# Fitting a nanobody to an Agrobacterium KTSC domain-containing protein

The nanobody covers a mixed surface on its target, a KTSC domain-containing protein from Agrobacterium. Strands bearing aromatic and charged side chains lie beside exposed loops and the end of a helix.

Target sequence: MIIKETDRFLKTEEEHEVYVIYWVDGVRHYYIIPKGFDGFSARRDRDNISVVDNRISKGFRLIRSSSGNDMLLHEALLEGDLLDRLLEPQDPEAVQEFKKKLELNDEKPALF

Starting nanobody: QVQLQESGGGLVQAGGSLRLSCAASGSSFRTNKWGWYRQAPGKQRELVAHSEGPSRTRYADSVKGRFTISRDNAKNTVYLQMNSLKPEDTAVYYCNAEVIGRSLDLTDYWGQGTQVTVSS

Folding the sequences together gives this model.
């Protein structure tokens, strides 16, 4: 999934690949890694956000969070503590580890 | 829950400098974005600066080149360095933090505000 973010103050548009979709009280949240960021950043679904590619890549799983909310995320984030480390945006090794796992998952057969 | 406390406001002559600080306190939180906003009497609150990290800072056109947002993650503190101040910079300055909660929701927290007055 790819979202487009419009910034009215900078008059810019930026596209982000989405790695987590999370629903809280019916409000969609997108977790992304902005250029130069050392972890996840979040975006609420609101007027400055649009979905420009609504396809969900292979390896995404729908789970229920510990808070009882629905979450759609890449399965690589379910390994060890990687999700928690990405939510702490001062761990650039977590970003590199996640990107490496994404590359390896792209090479795996979908059904076997 | 997060609490934000601004400091560093005051009276300064035009062309002068101030540094605002915003200290965050609270249990277990992850900051998505830091922001500085300002509001002059009778006007709407406006964005001054945002930060998502060292390479992702954004500024209002009216302050570009004069103001710098920075952060000290060890102190959970964000700063606004304000140089070449003008009378039109006179406002109450508010710190904002977008925080990722334990349930992965976004919550906005606001400070109480600090007054900046720039005399001509």
């Amino acid at each position: 999934m790819i979202i487009k973010e419009t910034d009215r103050f900078l008059k810019t548009e930026e596209e982000h690949e989405v790695y987590v979709i999370y629903w809280v009280d019916g409000v969609r949240h997108y977790y992304i890694i902005p250029k130069g960021f050392d972890g996840f950043s979040a975006r609420r679904d609101r007027d400055n956000i649009s979905v420009v590619d609504n396809r969900i890549s292979k390896g995404f799983r729908l789970i229920r969070s510990s808070s009882g909310n629905d979450m759609l995320l890449h399965e690589a984030l379910l390994e060890g503590d990687l999700l928690d480390r990405l939510l702490e945006p001062q761990d650039p090794e977590a970003v590199q580890e996640f990107k490496k796992k994404l590359e390896l998952n792209d090479e795996k057969p979908a059904l076997f | 829950q997060v609490q934000l406390q601004e400091s560093g406001g005051g009276l300064v002559q035009a062309g002068g400098s101030l540094r605002l600080s915003c200290a965050a306190s609270g249990s277990s939180f992850r900051t998505n974005k830091w922001g500085w906003y300002r509001q002059a009497p009778g006007k709407q609150r406006e964005l001054v600066a945002h930060s998502e990290g060292p390479s992702r800072t954004r500024y209002a056109d009216s302050v570009k080149g004069r103001f710098t947002i920075s952060r000290d993650n060890a102190k959970n503190t964000v700063y606004l360095q304000m140089n070449s101040l003008k009378p039109e910079d006179t406002a109450v300055y508010y710190c904002n933090a977008e925080v990722i909660g334990r349930s992965l929701d976004l919550t906005d927290y606001w400070g109480q505000g600090t007054q900046v007055t720039v005399s001509s």

Every structure and outcome here is computed from modelled complexes, not measured. Numbering is sequential along each chain and follows no antibody scheme.

At the start, the binder's CDR1 reaches target Ser41 and Glu88, its CDR2 meets target Glu14, Phe37 and Arg43, and its CDR3 lies across the strands carrying target Tyr22, His29 and Arg44.

## Trial 1: Thr107Ile

Thr107Ile performs about the same in silico as the starting design, which remains the running best. Both side chains at this CDR3 position only graze target Arg44, so the more hydrophobic isoleucine probably has little to bury itself against.

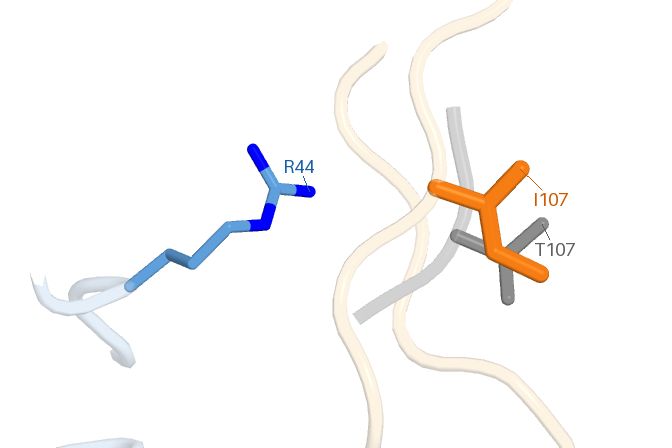
Thr107Ile beside target Arg44, with the old side chain in gray, the new one in orange and the target in blue. Here and below, any dashes link polar atoms that lie close in one sampled model; the discussion ignores those that don't recur across predictions.

## Trial 2: Leu104Trp

Leu104Trp leaves predicted binding essentially unchanged and is not kept. The CDR3 leucine rests against target Tyr22 and Leu87, and tryptophan extends that packing to target Tyr31, Met71 and Leu83. This hydrophobic patch seems to have room for a large ring without rewarding it.

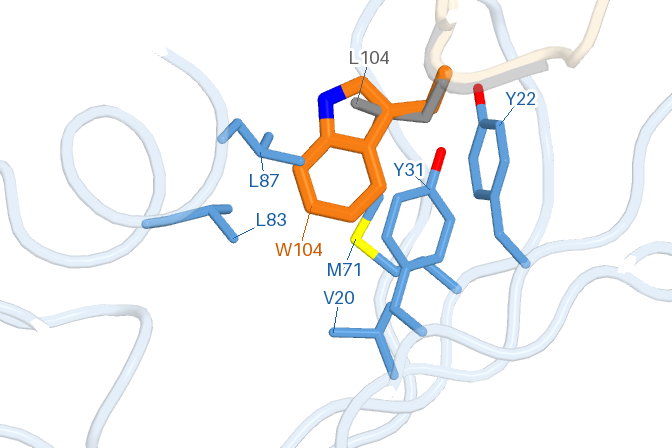
Leu104Trp among target Tyr22, Tyr31, Met71, Leu83 and Leu87.

## Trial 3: Glu98Asn

Glu98Asn outperforms the starting design in silico and becomes the running best. The CDR3 glutamate forms a salt bridge with target Arg46, whereas asparagine makes no lasting contact.

Further along the loop, the backbones of binder Arg102 and Leu104 gain hydrogen bonds to target Ser67 and Tyr22, respectively, while Leu104 lets go of target Tyr31 and Leu87. The benefit may come from this rearrangement, since the lost salt bridge does not explain it.

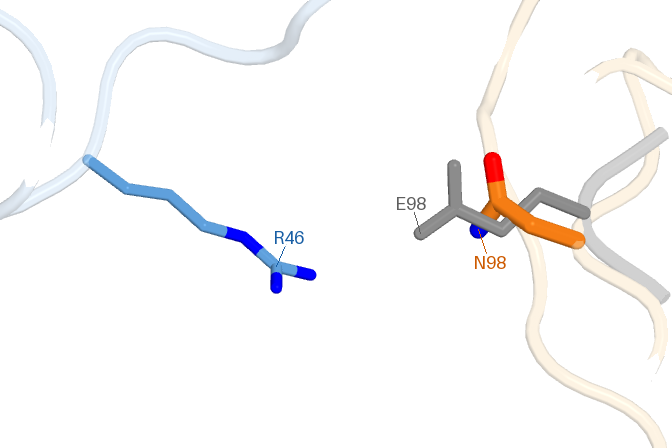
Glu98Asn with target Arg46.

## Trial 4: Asn32Lys/Arg56Asp/Arg58Met/Leu104Thr

Asn32Lys/Arg56Asp/Arg58Met/Leu104Thr is expected to be a far weaker binder than the running best and is dropped. Before the change, binder Asn32 hydrogen-bonds to target Ser41, both CDR2 arginines pair with target Glu14, and binder Leu104 leans on target Tyr22. The variant cannot be placed reliably. An aspartate facing target Glu14 could be repelled, but no single substitution can be blamed.

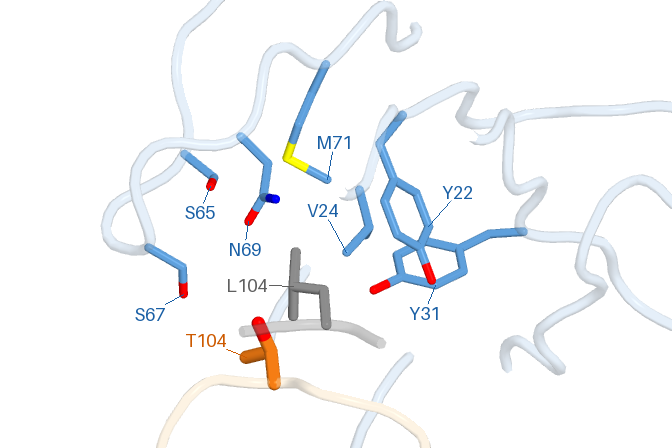
Leu104Thr near target Tyr22, Tyr31 and Asn69, with the variant superimposed on the earlier design's pose.

## Trial 5: Glu52His/Ser55Gln/Arg56Leu/Arg58Tyr

The CDR2 set Glu52His/Ser55Gln/Arg56Leu/Arg58Tyr underperforms heavily in silico and is discarded. The new residues still touch the target: histidine hydrogen-bonds to its Arg43, glutamine meets its Gly36, leucine its Pro34 and Lys35, and tyrosine its Leu10. However, the loop's salt bridges to target Arg43 and Glu14 are gone, which suggests that neutral contacts are a poor replacement for charge pairing here.

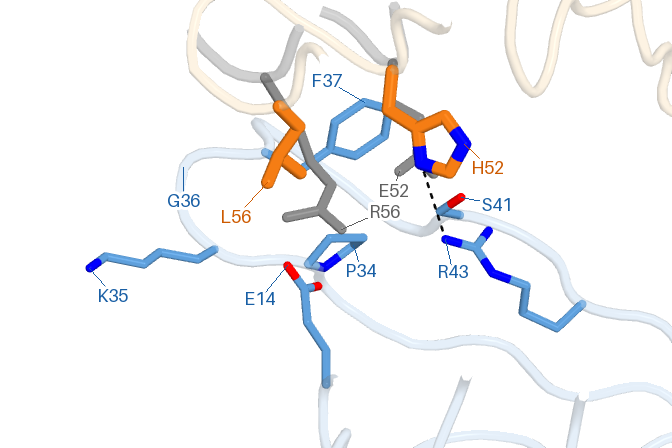
Arg56Leu and Glu52His with target Glu14, Pro34, Lys35 and Arg43.

## Trial 6: Lys33Tyr/Glu52Trp/Ser103Val/Leu106Lys

Much weaker binding is predicted for Lys33Tyr/Glu52Trp/Ser103Val/Leu106Lys, so the running best stands. The substitutions remove the charges that pair binder Lys33 with target Glu5 and binder Glu52 with target Arg43. They also put a lysine where binder Leu106 nestles against target Arg43 and Arg44. Charge mismatch is plausible, though the variant has no dependable pose in which to check it.

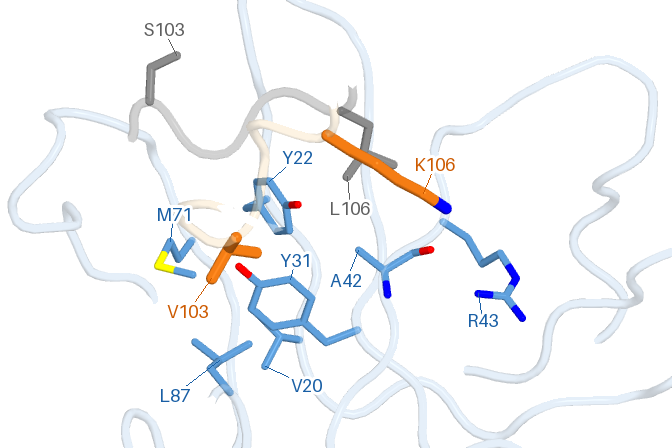
Leu106Lys and Ser103Val near target Tyr22, Tyr31, Ala42 and Arg43, with the variant overlaid on the earlier design's pose.

## Trial 7: Glu52Arg/Ser55Leu/Tyr59Trp/Leu106Pro

Glu52Arg/Ser55Leu/Tyr59Trp/Leu106Pro underperforms by a wide margin in silico and is set aside. Its placement is uncertain, so only the old contacts offer clues. Arginine reverses the charge facing target Arg43, and proline constrains the CDR3 backbone where it hydrogen-bonds to target Arg44. Either could hurt, as could the accompanying substitutions.

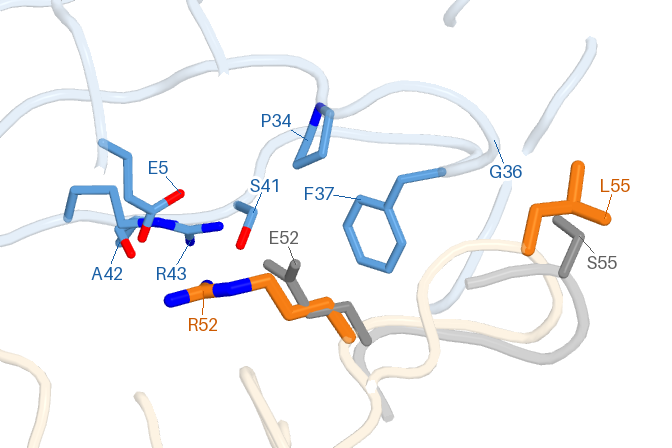
Glu52Arg and Ser55Leu near target Gly36, Phe37, Ser41 and Arg43, with the variant laid onto the earlier design's pose.

## Trial 8: Asn32Tyr/Glu52Phe/Leu104Val/Leu106Tyr

With Asn32Tyr/Glu52Phe/Leu104Val/Leu106Tyr, the nanobody is expected to be a much weaker binder, and none of these is kept. Binder Asn32, Glu52 and Leu106 all engage the target strand from Ser41 to Arg44. Aromatic rings may crowd that strand while sacrificing polar bonds, but no trustworthy pose emerges to show it.

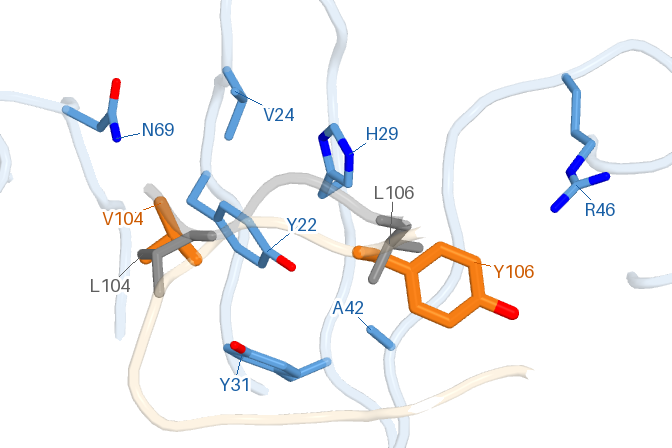
Leu104Val and Leu106Tyr with target Tyr22, His29, Tyr31 and Ala42.

## Trial 9: His50Gln/Ser55Gln/Ser103Phe/Leu104Ile

His50Gln/Ser55Gln/Ser103Phe/Leu104Ile underperforms the running best in silico and goes no further. Binder position 103 trades a backbone hydrogen bond to target Asn69 for one to target Tyr31, and its new ring settles among target Tyr22, Tyr31, Met71 and Leu83. In CDR2, position 50 stays peripheral and position 55 loses its hydrogen bond to target Gly36. Any benefit from the ring is apparently outweighed, though it is unclear by what.

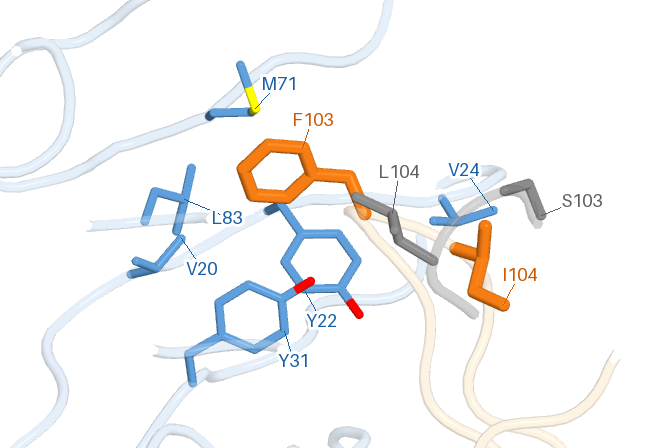
Ser103Phe and Leu104Ile near target Tyr22, Tyr31, Met71 and Leu83, with the old binder superimposed on the new pose.

## Trial 10: Asn32Pro

Asn32Pro is expected to give a far weaker binder and is not adopted. The CDR1 asparagine hydrogen-bonds to target Ser41 and the backbone of target Ala42, whereas proline simply sits against target Phe37 and Ser41. In this background, nonpolar contact seems not to repay the lost bonds.

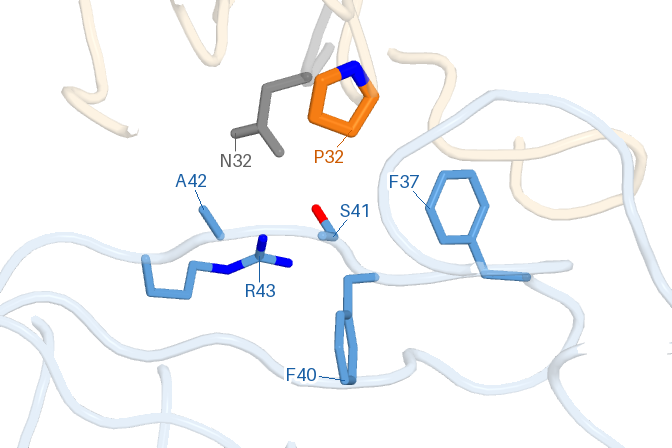
Asn32Pro beside target Phe37, Ser41 and Ala42.

## Trial 11: Gly53Arg

In silico, Gly53Arg underperforms, leaving the running best in place. The CDR2 glycine only brushes target Phe37. Arginine lies against that ring and hydrogen-bonds to the backbone of target Leu86, Leu87 and Glu88, while binder Arg56 loses its bond to target Lys35. The added contacts do not explain the decline, which might reflect the cost of burying a charge or losing glycine's flexibility.

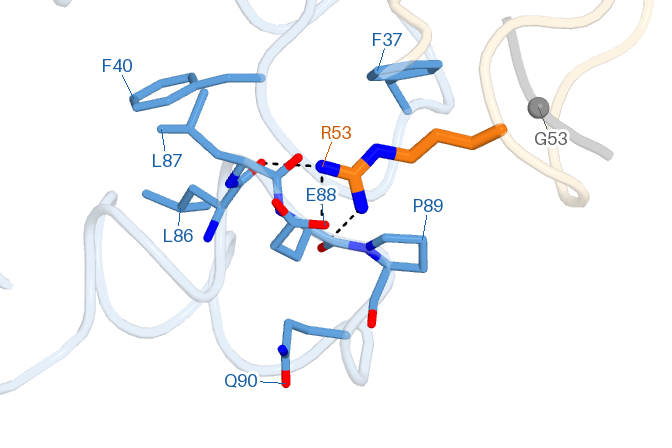
Gly53Arg with target Phe37, Leu86, Leu87 and Glu88.

## Trial 12: Asp105Pro

Asp105Pro sharply underperforms in silico and is dropped. Proline presses against target Val24, which the aspartate hardly reaches, but binder Leu104 loses its packing against target Tyr22 and binder Arg102 its backbone bond to target Ser67. The rigid ring probably makes CDR3 fit the strands less well.

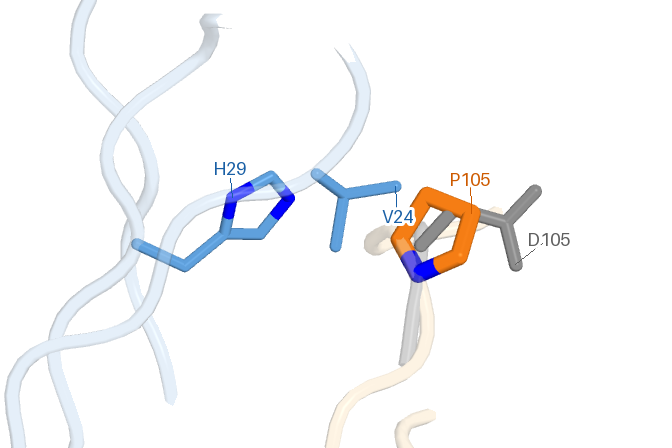
Asp105Pro beside target Val24 and His29.

## Trial 13: Phe29Tyr/Asn32Pro/Ser55Phe/Arg58Asn

Phe29Tyr/Asn32Pro/Ser55Phe/Arg58Asn is expected to be a stronger binder and becomes the running best, with Glu98Asn still in place. Binder Phe29 has no stable contact, but tyrosine reaches target Leu87 and Glu88. Proline again exchanges hydrogen bonds for packing against target Phe37 and Ser41. Between them, binder Arg30 gains a salt bridge to target Asp38 and a main-chain hydrogen bond with target Leu87.

In CDR2, Phe55 lies along target Lys35 and Gly36 in place of serine's hydrogen bond, and Asn58 gives up arginine's salt bridge to target Glu14. Since Asn32Pro alone is so costly, its effect appears to depend on its companions. A reseated CDR1 is a reasonable explanation, but the credit belongs to the whole set.

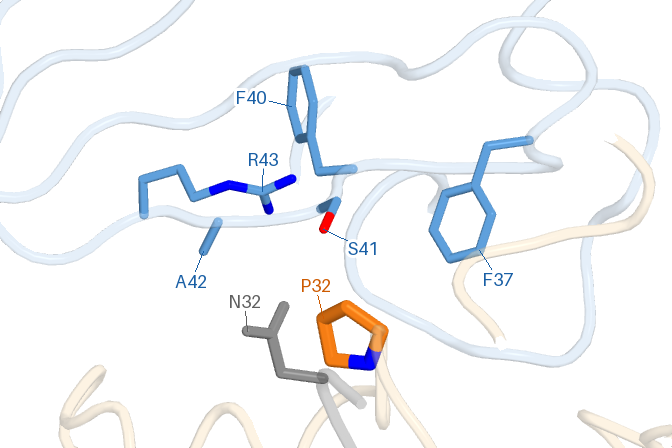
Asn32Pro among target Phe37, Phe40, Ser41, Ala42 and Arg43.

## Trial 14: Leu106Arg

Leu106Arg greatly underperforms the new running best in silico and is discarded. The CDR3 leucine fits against target Ala42, Arg43 and Arg44, and with arginine no reliable pose is found. Those target arginines likely offer their aliphatic stems to a leucine while repelling another positive charge. This time the loss can be assigned to position 106 alone.

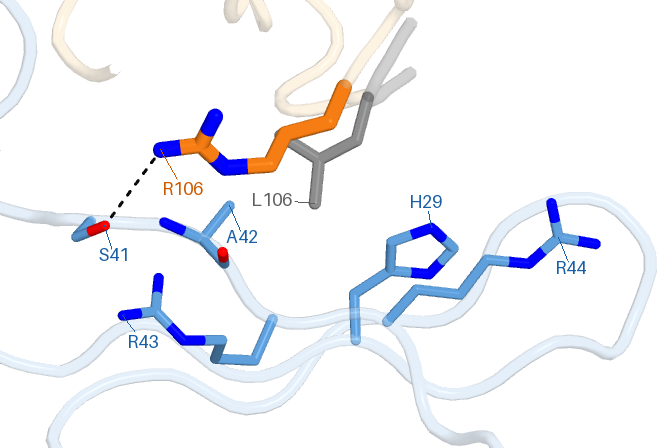
Leu106Arg with target His29, Ala42, Arg43 and Arg44.

## Trial 15: Phe55Glu

Phe55Glu is on a par with the running best in silico, so phenylalanine stays. Glutamate keeps the contact with target Gly36 but loses that with target Lys35, forming no salt bridge despite their opposite charges. The aromatic ring at this CDR2 position therefore looks dispensable.

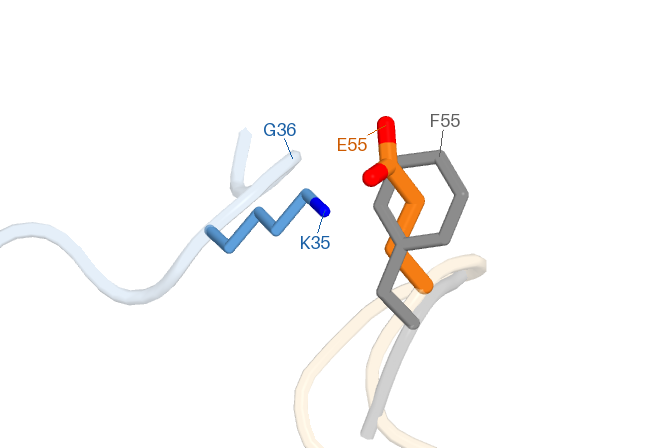
Phe55Glu beside target Lys35 and Gly36.

## Trial 16: Arg30Lys

A weaker binder is expected from Arg30Lys, which is not kept. The CDR1 arginine pairs with target Asp38 and hydrogen-bonds to the backbone of target Leu86, Leu87 and Glu88. Lysine bonds to the backbone of target Phe40 and Leu87 and lacks the salt bridge. Charge alone seems insufficient, probably because an amine cannot bridge acceptors as the broad guanidinium group does.

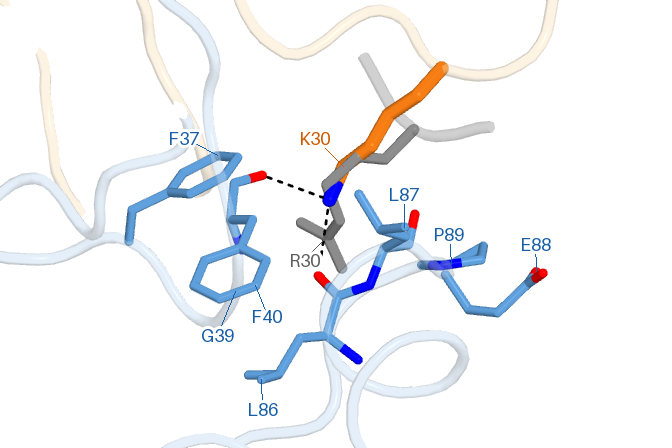
Arg30Lys with target Phe37, Phe40, Leu86, Leu87 and Glu88.

## Trial 17: Asn98Glu

Asn98Glu outperforms the running best in silico and is carried forward. Where asparagine has no steady partner, the restored glutamate recovers its salt bridge to target Arg46. Binder Ile100 now packs against target Tyr31, the backbone of binder Leu104 switches from target Tyr22 to Tyr31, and binder Tyr29 gains a hydrogen bond to target Asp84.

This undoes trial 3, yet both steps are predicted gains. The preference at position 98 evidently depends on the substitutions made in between.

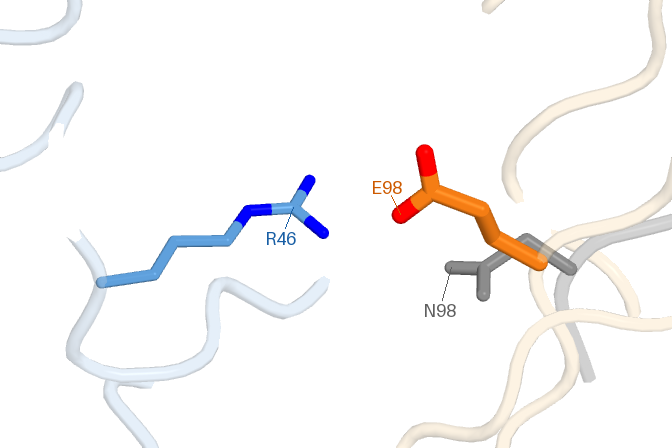
Asn98Glu with target Arg46.

## The overall best: Phe29Tyr/Asn32Pro/Ser55Phe/Arg58Asn

The best design differs from the start by Phe29Tyr/Asn32Pro/Ser55Phe/Arg58Asn. It is expected to be a far stronger binder than the starting nanobody, and its interface is modelled with confidence.

Final sequence: QVQLQESGGGLVQAGGSLRLSCAASGSSYRTPKWGWYRQAPGKQRELVAHSEGPFRTNYADSVKGRFTISRDNAKNTVYLQMNSLKPEDTAVYYCNAEVIGRSLDLTDYWGQGTQVTVSS

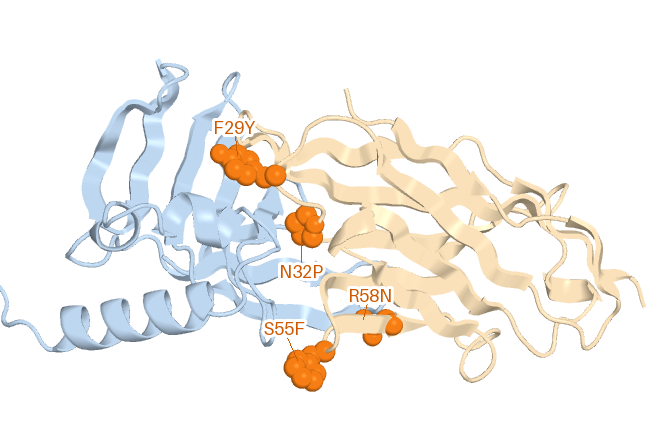
The whole final complex, with the target in pale blue, the binder in pale orange and the side chains that differ from the start as orange spheres.

## What this target wants from a binder

In CDR1, the predictions favor arginine at position 30, linking target Asp38 to the backbone around target Leu86. They favor binder Tyr29 against target Asp84, Leu87 and Glu88, and binder Pro32 against target Phe37, although the support for both comes only from a combined change.

In CDR2, they favor complementary charges, with binder Glu52 facing target Arg43 and binder Arg56 facing target Glu14, though neither is tested alone. In CDR3, they favor a nonpolar leucine at 106 against target Ala42 to Arg44 and, in the final background, glutamate at 98 for target Arg46. Binder Asp108, never varied, pairs with target Arg44. There is some latitude at binder positions 55, 104 and 107, which accept glutamate, tryptophan and isoleucine, respectively, without predicted gain.

On the binder, the predictions disfavor positive charge at 106, lysine at 30, arginine at 53, proline at 105, proline at 32 on its own, and wholesale removal of the CDR2 salt bridges. They give little reason to add bulk merely to touch more of the target.